# Binding the beta sheet of CyaY with a helical minibinder

The exposed face of a beta sheet poses a chemical problem: nonpolar side chains lie among polar and charged groups that water already solvates well. A binder has to cover the former while giving the latter either a partner or access to solvent. Here the sheet belongs to the bacterial iron-sulfur cluster assembly protein CyaY, and the binder is a 64-residue miniprotein.

Target sequence: MNSSEFNQKIDDTLLVIEDAIEALIQETDMDLDYETSSGILTISLGAGGKLILNRQAPVQQLWLAAKSGGYHLDWKNDDWYSDRDHESLHDLFNRVFTEQTGIKANFQFDY

Starting binder: SKLTEAEREIARQEVRLYLLVQDPEMKEKYAELILNDLNQGADEEQQEQYREIVYEVLEEVKNQ

Modelled complex:
Amino acid sequence: MNSSEFNQKIDDTLLVIEDAIEALIQETDMDLDYETSSGILTISLGAGGKLILNRQAPVQQLWLAAKSGGYHLDWKNDDWYSDRDHESLHDLFNRVFTEQTGIKANFQFDY
Amino acid sequence: SKLTEAEREIARQEVRLYLLVQDPEMKEKYAELILNDLNQGADEEQQEQYREIVYEVLEEVKNQ
Repeated sequence: MNSSEFNQKIDDTLLVIEDAIEALIQETDMDLDYETSSGILTISLGAGGKLILNRQAPVQQLWLAAKSGGYHLDWKNDDWYSDRDHESLHDLFNRVFTEQTGIKANFQFDY
Repeated sequence: SKLTEAEREIARQEVRLYLLVQDPEMKEKYAELILNDLNQGADEEQQEQYREIVYEVLEEVKNQ
């Protein structure tokens, strides 16, 4: 994947996640917020702390930081995937969101 | 052996993101935890470099 394709895929991915968080803010009383600055998406989970997503262009990865650890995802087979954890971004995000908020997440991302 | 410049930059960003998500009061504790994780499989020289990276980043994050 060239740099242009990578940046576009990252931009699309972050927008999809932002839209999902925005929908949840509008539909529930959860104490959620998000902010994108300098290509870093920070999601505030109230008492649950934070999740941070960041592009890592030199290695063409999407990184997700959660209280449980840092996760590195590669774009493979039309999906973001962690070889280390054998886990898609979809499964990872729902898992860490649930762990940090205590509320079962069921986000569905289409990127 | 020494970490390459690219390896150092990757480690720095990993440490930065991990510490940013932790509660302010716990950042020092989690700095030691991520250092222990980075040191797995690292030789003595690389461990010294990781320690320098972790504490440099800790100070940066504490000042934000």

The binder lays its first helix across the sheet. Its Ile10 and Glu14 rest on target Trp63, Leu17 on target Asn54, Tyr18 on target Gly69, and Leu20 on target Ile52. Binder Val21 sits among target Lys50, Ile52, Ala65 and Ala66. Residues belong to the binder unless identified as the target's.

All structures and effects described here come from computation, and none has been measured by experiment. Each mutant is made from, and compared with, the current lead, meaning the best design so far.

## The helix over target Trp63

The pair p.Gln13Thr and p.Glu14Trp is predicted to weaken binding. In the starting design, Gln13 grazes target Asn54, Gln56 and Trp63, while Glu14 lies against that tryptophan. The mutant cannot be placed reliably on the target. A bulky indole may crowd the site, or threonine may suit the helix poorly, but the two effects cannot be separated.

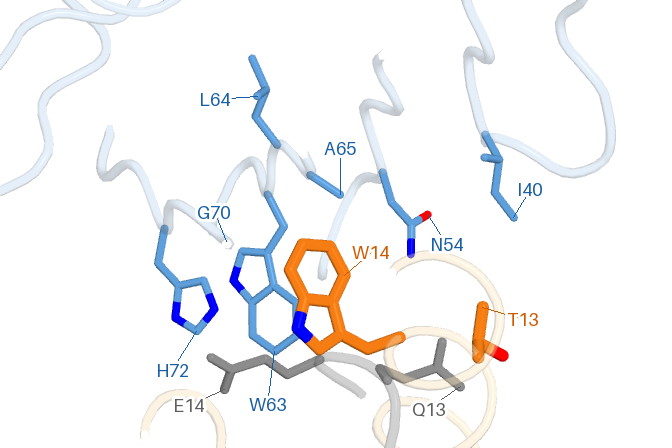
Substitutions p.Glu14Trp and p.Gln13Thr, with old side chains in gray, new ones in orange, and target residues, including Asn54, Trp63 and His72, in blue. These views use one predicted model apiece and draw its polar contacts as dashes; the text follows the consensus of the predictions, so the two can differ.

With p.Ile10Thr alone, predicted affinity decreases. Both side chains contact target Trp63, so the difference probably lies in the quality of the contact: threonine is smaller and offers a hydroxyl where isoleucine offers hydrocarbon. The starting design remains the current lead.

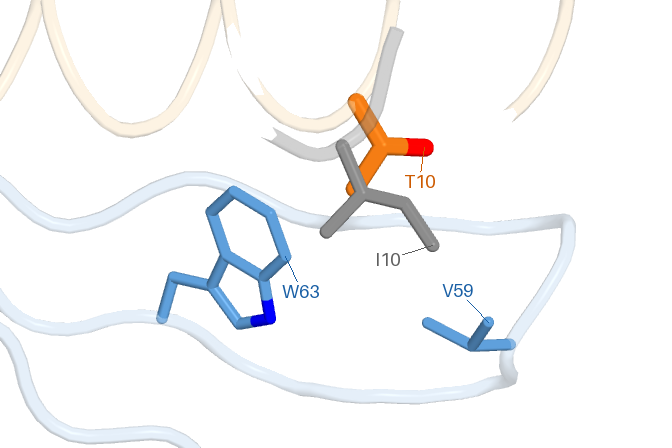
Substitution p.Ile10Thr beside target Val59 and Trp63.

## The ends of the first helix and the scaffold beyond

Combining p.Ala6Gln with p.Tyr18Phe is computed to be favorable. Ala6 has no lasting contact, whereas the longer glutamine reaches target Pro58 in a loop. Phe18 keeps tyrosine's place over target Gly69, where the lack of a side chain lets a ring approach the backbone. Either substitution could supply the gain, and both enter the current lead.

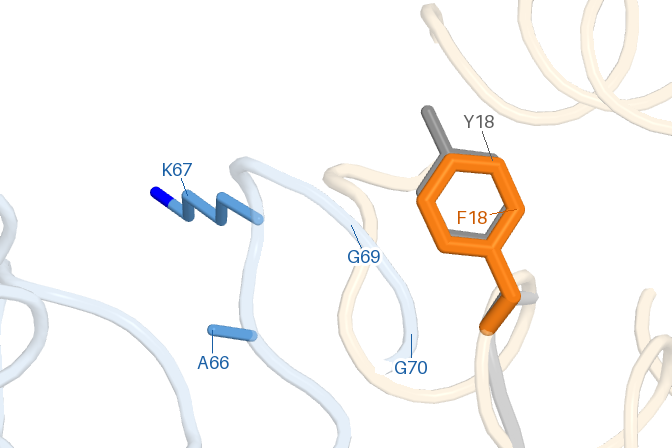
Substitution p.Tyr18Phe near target Lys67, Gly69 and Gly70.

The mutant carrying p.Gln13Leu and p.Gln22Ile is much less likely to bind, by the model. Gln13 only brushes target Gln56 and Trp63, but Gln22, in the loop after the helix, hydrogen bonds to the backbone of target Lys67. No dependable bound structure emerges. An isoleucine side chain cannot form such a bond, which is a plausible cause, although Leu13 may contribute.

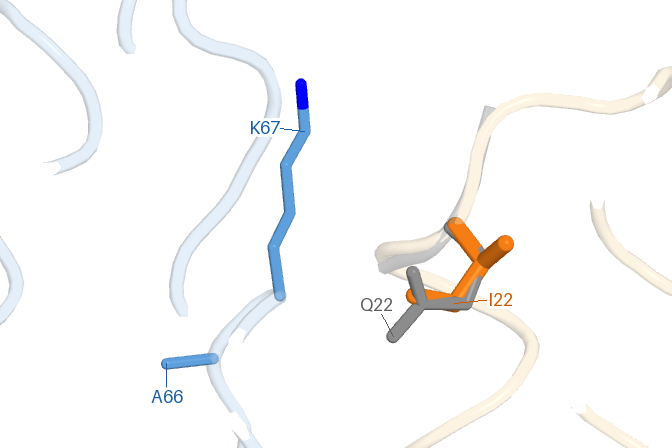
Substitution p.Gln22Ile, overlaid on the earlier design's pose, with target Ala66 and Lys67.

In the second helix, p.Tyr30Ala is predicted to strengthen binding and is carried forward. Neither residue makes a steady contact with CyaY. Elsewhere, Gln13 settles against target Trp63 and Leu17 loses contact with target Ile52. The effect may be indirect, and these contacts do not explain it.

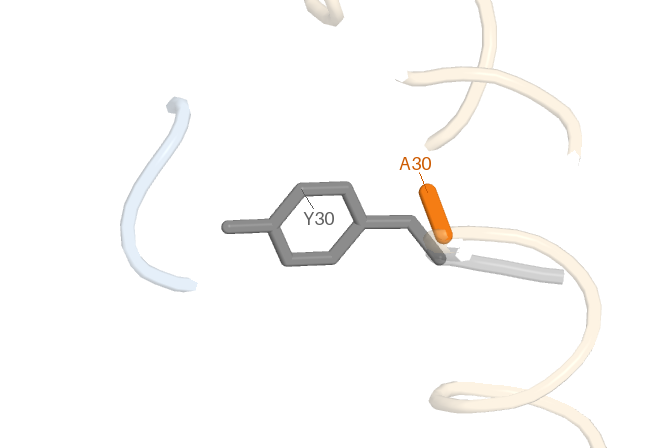
Substitution p.Tyr30Ala, with no target residue near enough to be drawn.

## The patch around target Ala65 and Gly69

Introducing p.Phe18Glu and p.Val21Glu is computed to be strongly unfavorable. In the current lead, Phe18 covers target Gly69, and Val21 nestles among target Lys50, Leu51, Ile52, Ala65 and Ala66. The mutant has no reliable placement. Burying carboxylates on this largely nonpolar patch would presumably cost too much in lost hydration.

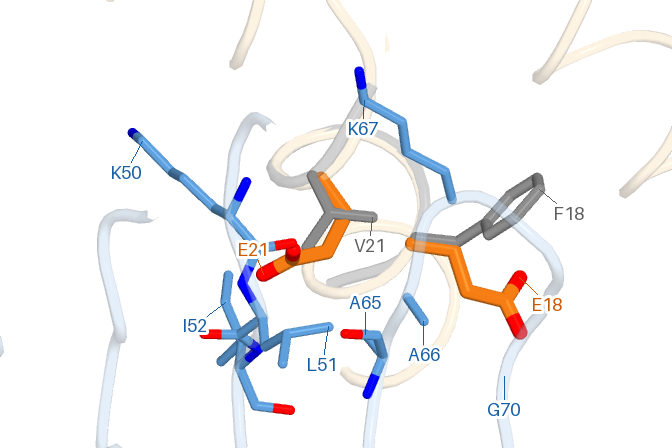
Substitutions p.Val21Glu and p.Phe18Glu, overlaid on the earlier design's pose, near target Lys50, Ile52, Ala65 and Lys67.

Predicted affinity decreases sharply with p.Phe18Gln and p.Asp23Asn. Gln18 gives up the contact with target Gly69 and only skims target Ala65 and Gly70. In the binder's loop, the salt bridge from Asp23 to target Lys67 becomes a hydrogen bond, and Gln22 loses its bond to that lysine's backbone. New contacts appear, including hydrogen bonds from Gln13 to target Gln56 and between the backbones of Val21 and target Lys50. They apparently cannot offset losing the ring and the charge together.

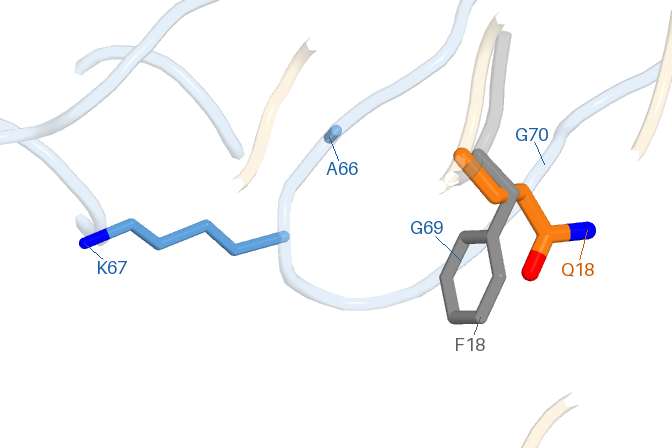
Substitution p.Phe18Gln near target Lys67, Gly69 and Gly70.

A mutant with p.Glu14Asn and p.Val21Trp is expected to be a far weaker binder. Glu14 normally leans on target Trp63 and hydrogen bonds to target His72, while Val21 is closely surrounded. The new contacts are too uncertain to read. Asparagine may be too short for the first role, and tryptophan too large for the second.

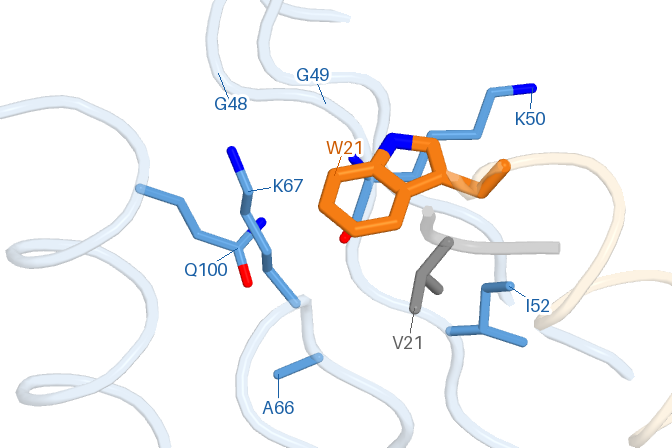
Substitution p.Val21Trp with target Lys50, Ile52, Ala66 and Lys67.

## The central strands and their flanking loops

Substitution p.Leu17Tyr leaves predicted affinity about the same and is not retained. Leucine contacts target Asn54, and tyrosine extends this to target Ile40 and Ile52, while Gln13 loses its packing against target Trp63. Touching more of the target does not necessarily improve a design.

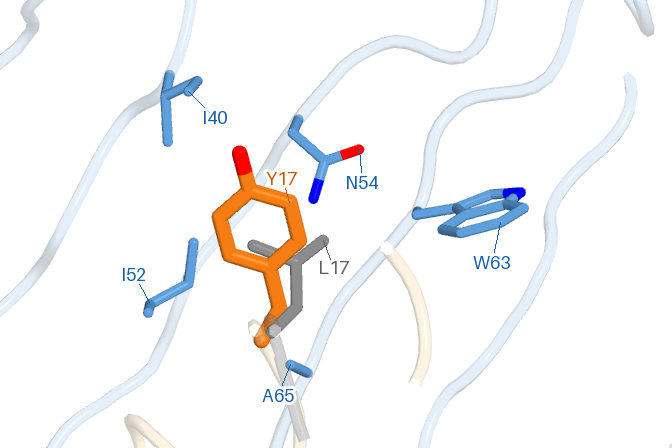
Substitution p.Leu17Tyr over target Ile40, Ile52 and Asn54.

Pairing p.Leu17Tyr with p.Val21Phe is predicted to weaken binding greatly. The contacts of Leu17 and Val21 give way to a complex that cannot be modelled with confidence. Since Tyr17 alone is tolerated, Phe21 is the likely cause. Phenylalanine is nonpolar like valine, which suggests that size matters at this position.

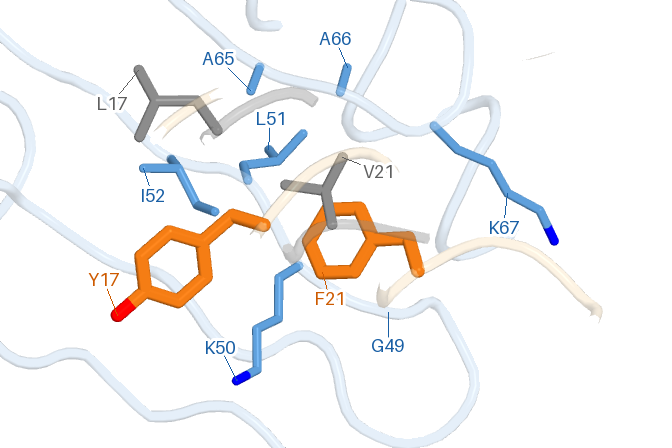
Substitutions p.Val21Phe and p.Leu17Tyr with target Lys50, Leu51, Ile52, Ala65 and Ala66.

Together, p.Gln6Gly and p.Phe18His are computed to be highly unfavorable. The light touch of Gln6 on target Pro58 and the packing of Phe18 on target Gly69 both disappear, and neither replacement finds a steady partner. Glycine may loosen the helix, and histidine's smaller, more polar ring may cover the target backbone poorly.

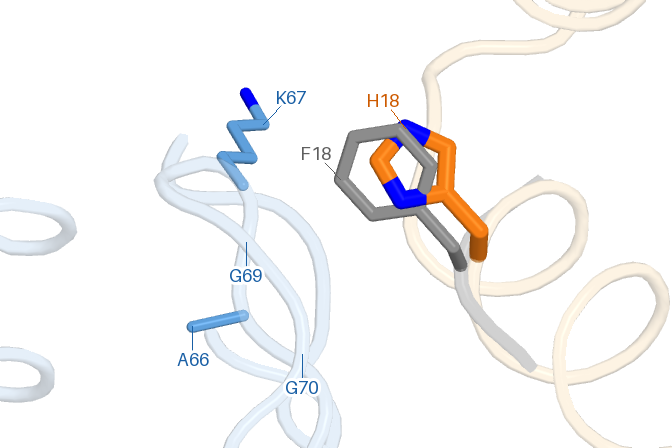
Substitution p.Phe18His near target Lys67, Gly69 and Gly70.

With p.Ile10Thr and p.Leu17Tyr, the design is much less likely to bind, by the model. Thr10 leaves target Trp63 and barely reaches target Gln56, while Tyr17 trades target Asn54 for target Ile40, Ile52 and Trp63. Leu20 loses target Ile52, and gains such as a salt bridge from Asp37 to target Arg84 do not compensate. The penalty exceeds that of either substitution alone, perhaps because the helix shifts, although Thr10 alone is tested only in the starting design.

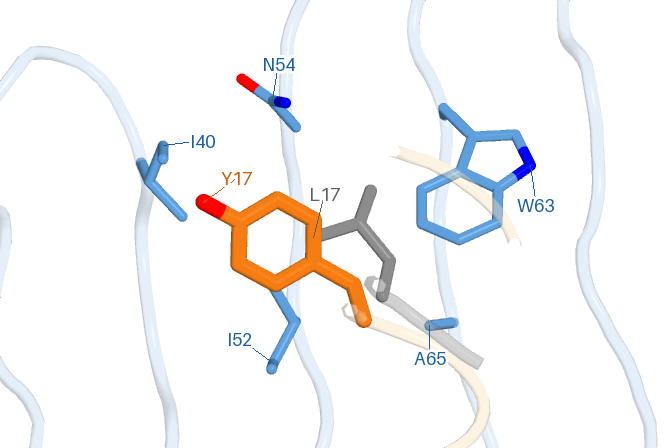
Substitution p.Leu17Tyr among target Ile40, Ile52, Asn54 and Trp63.

On its own, p.Leu17Ser is computed to be roughly neutral, and the current lead stands. Serine replaces leucine's packing on target Asn54 with glancing contacts to target Ile52, Asn54 and Ala65, and Gln13 again comes away from target Trp63. As serine and tyrosine are both tolerated, bulk alone seems unimportant at position 17.

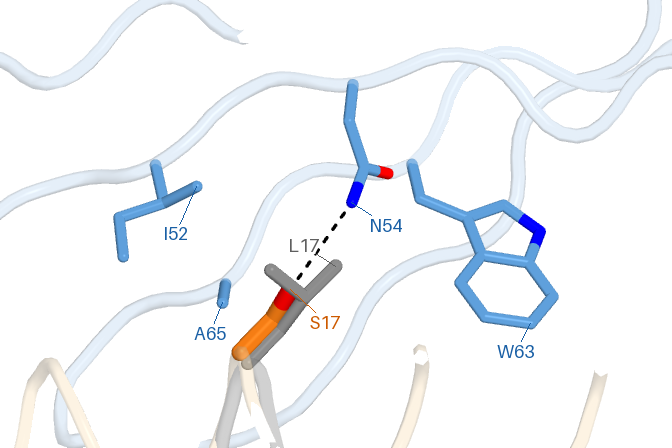
Substitution p.Leu17Ser over target Ile52, Asn54 and Ala65.

For p.Ile10Leu with p.Leu17His, predicted affinity increases, and this mutant becomes the current lead. Leu10 keeps the contact with target Trp63 and adds target Gln56. His17 lies against target Ile52 and Asn54 and hydrogen bonds to the asparagine, which a leucine side chain cannot do. Glu14 gains packing against target His72, while Gln13 loses it at target Trp63. Histidine plausibly suits this mixed polar and nonpolar spot, but neither substitution is tested alone.

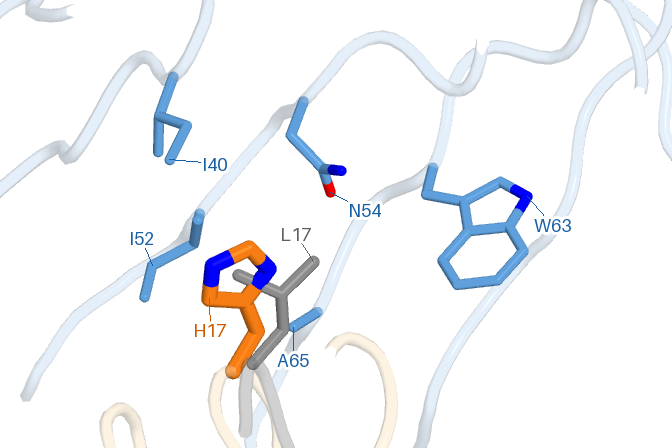
Substitution p.Leu17His over target Ile40, Ile52, Asn54 and Trp63.

## The rim at target Pro58, Lys67 and His72

Substitution p.Gln6Arg is expected to give a weaker binder. Arginine still meets target Pro58, but Glu14 no longer packs against target His72. The longer, charged side chain may subtly alter how the helix sits, though the local contact offers no explanation.

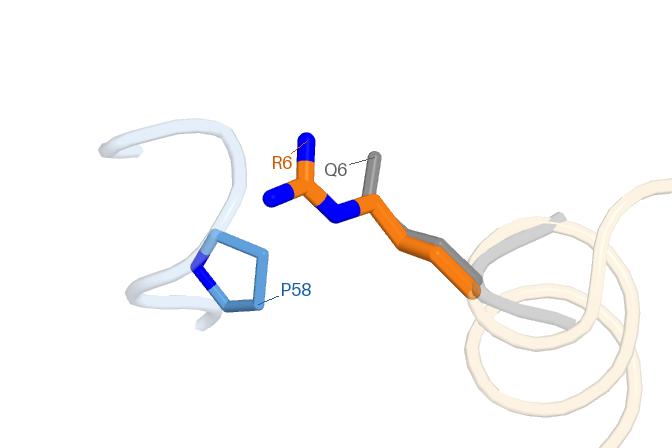
Substitution p.Gln6Arg beside target Pro58.

The combination of p.Glu14Phe and p.Gln22Met is predicted to weaken binding severely. Glu14 contacts target Trp63 and His72 and hydrogen bonds to the histidine, while Gln22 bonds to the backbone of target Lys67. The mutant yields no trustworthy arrangement. Neither nonpolar replacement is suited to those hydrogen bonds, and either loss could be responsible.

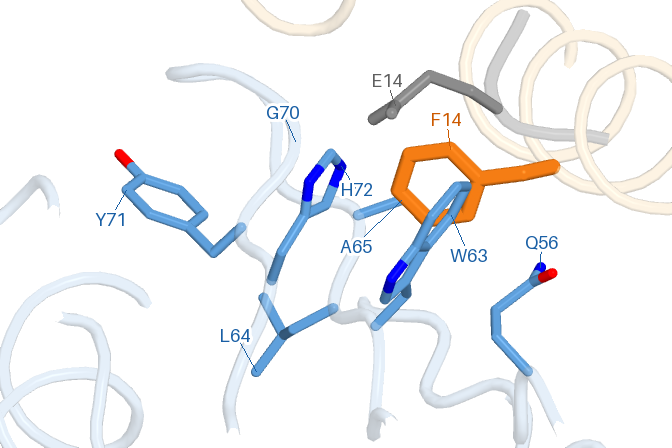
Substitution p.Glu14Phe near target Gln56, Trp63 and His72.

## What CyaY asks of a binder

The best design carries p.Ala6Gln, p.Ile10Leu, p.Leu17His, p.Tyr18Phe and p.Tyr30Ala. It is expected to be a much stronger binder than the start, and its interface is modelled with confidence.

Final binder: SKLTEQERELARQEVRHFLLVQDPEMKEKAAELILNDLNQGADEEQQEQYREIVYEVLEEVKNQ

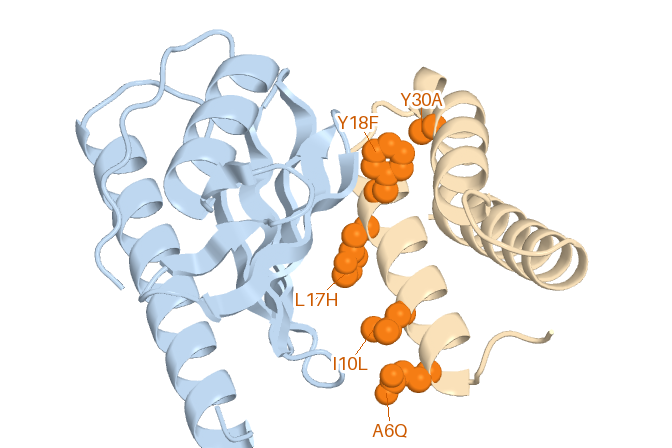
The final complex, with the target in pale blue, the binder in pale orange, and side chains that differ from the start as orange spheres.

The predictions favor a helix with well-fitted nonpolar side chains: an aliphatic residue at position 10 against target Trp63, phenylalanine at 18 over target Gly69, and a compact valine at 21 between the strands bearing target Ile52 and Ala65. Leu20, never varied, also covers target Ile52. Position 17 accepts several sizes, with histidine favored in the company of Leu10.

Around this core, the predictions favor keeping polar partners: Glu14 for target His72, and Gln22 and Asp23 for the backbone and charge of target Lys67. Gln13 hydrogen bonds to target Gln56, and Gln6 is preferred to arginine at target Pro58. Away from the interface, alanine is preferred to tyrosine at position 30.

The predictions argue against threonine at 10, large or charged residues at 21, glutamate, glutamine or histidine at 18, and replacement of Glu14, Gln22 or Asp23. Apart from Thr10, these warnings rest on double mutants, so the share of each position remains an inference.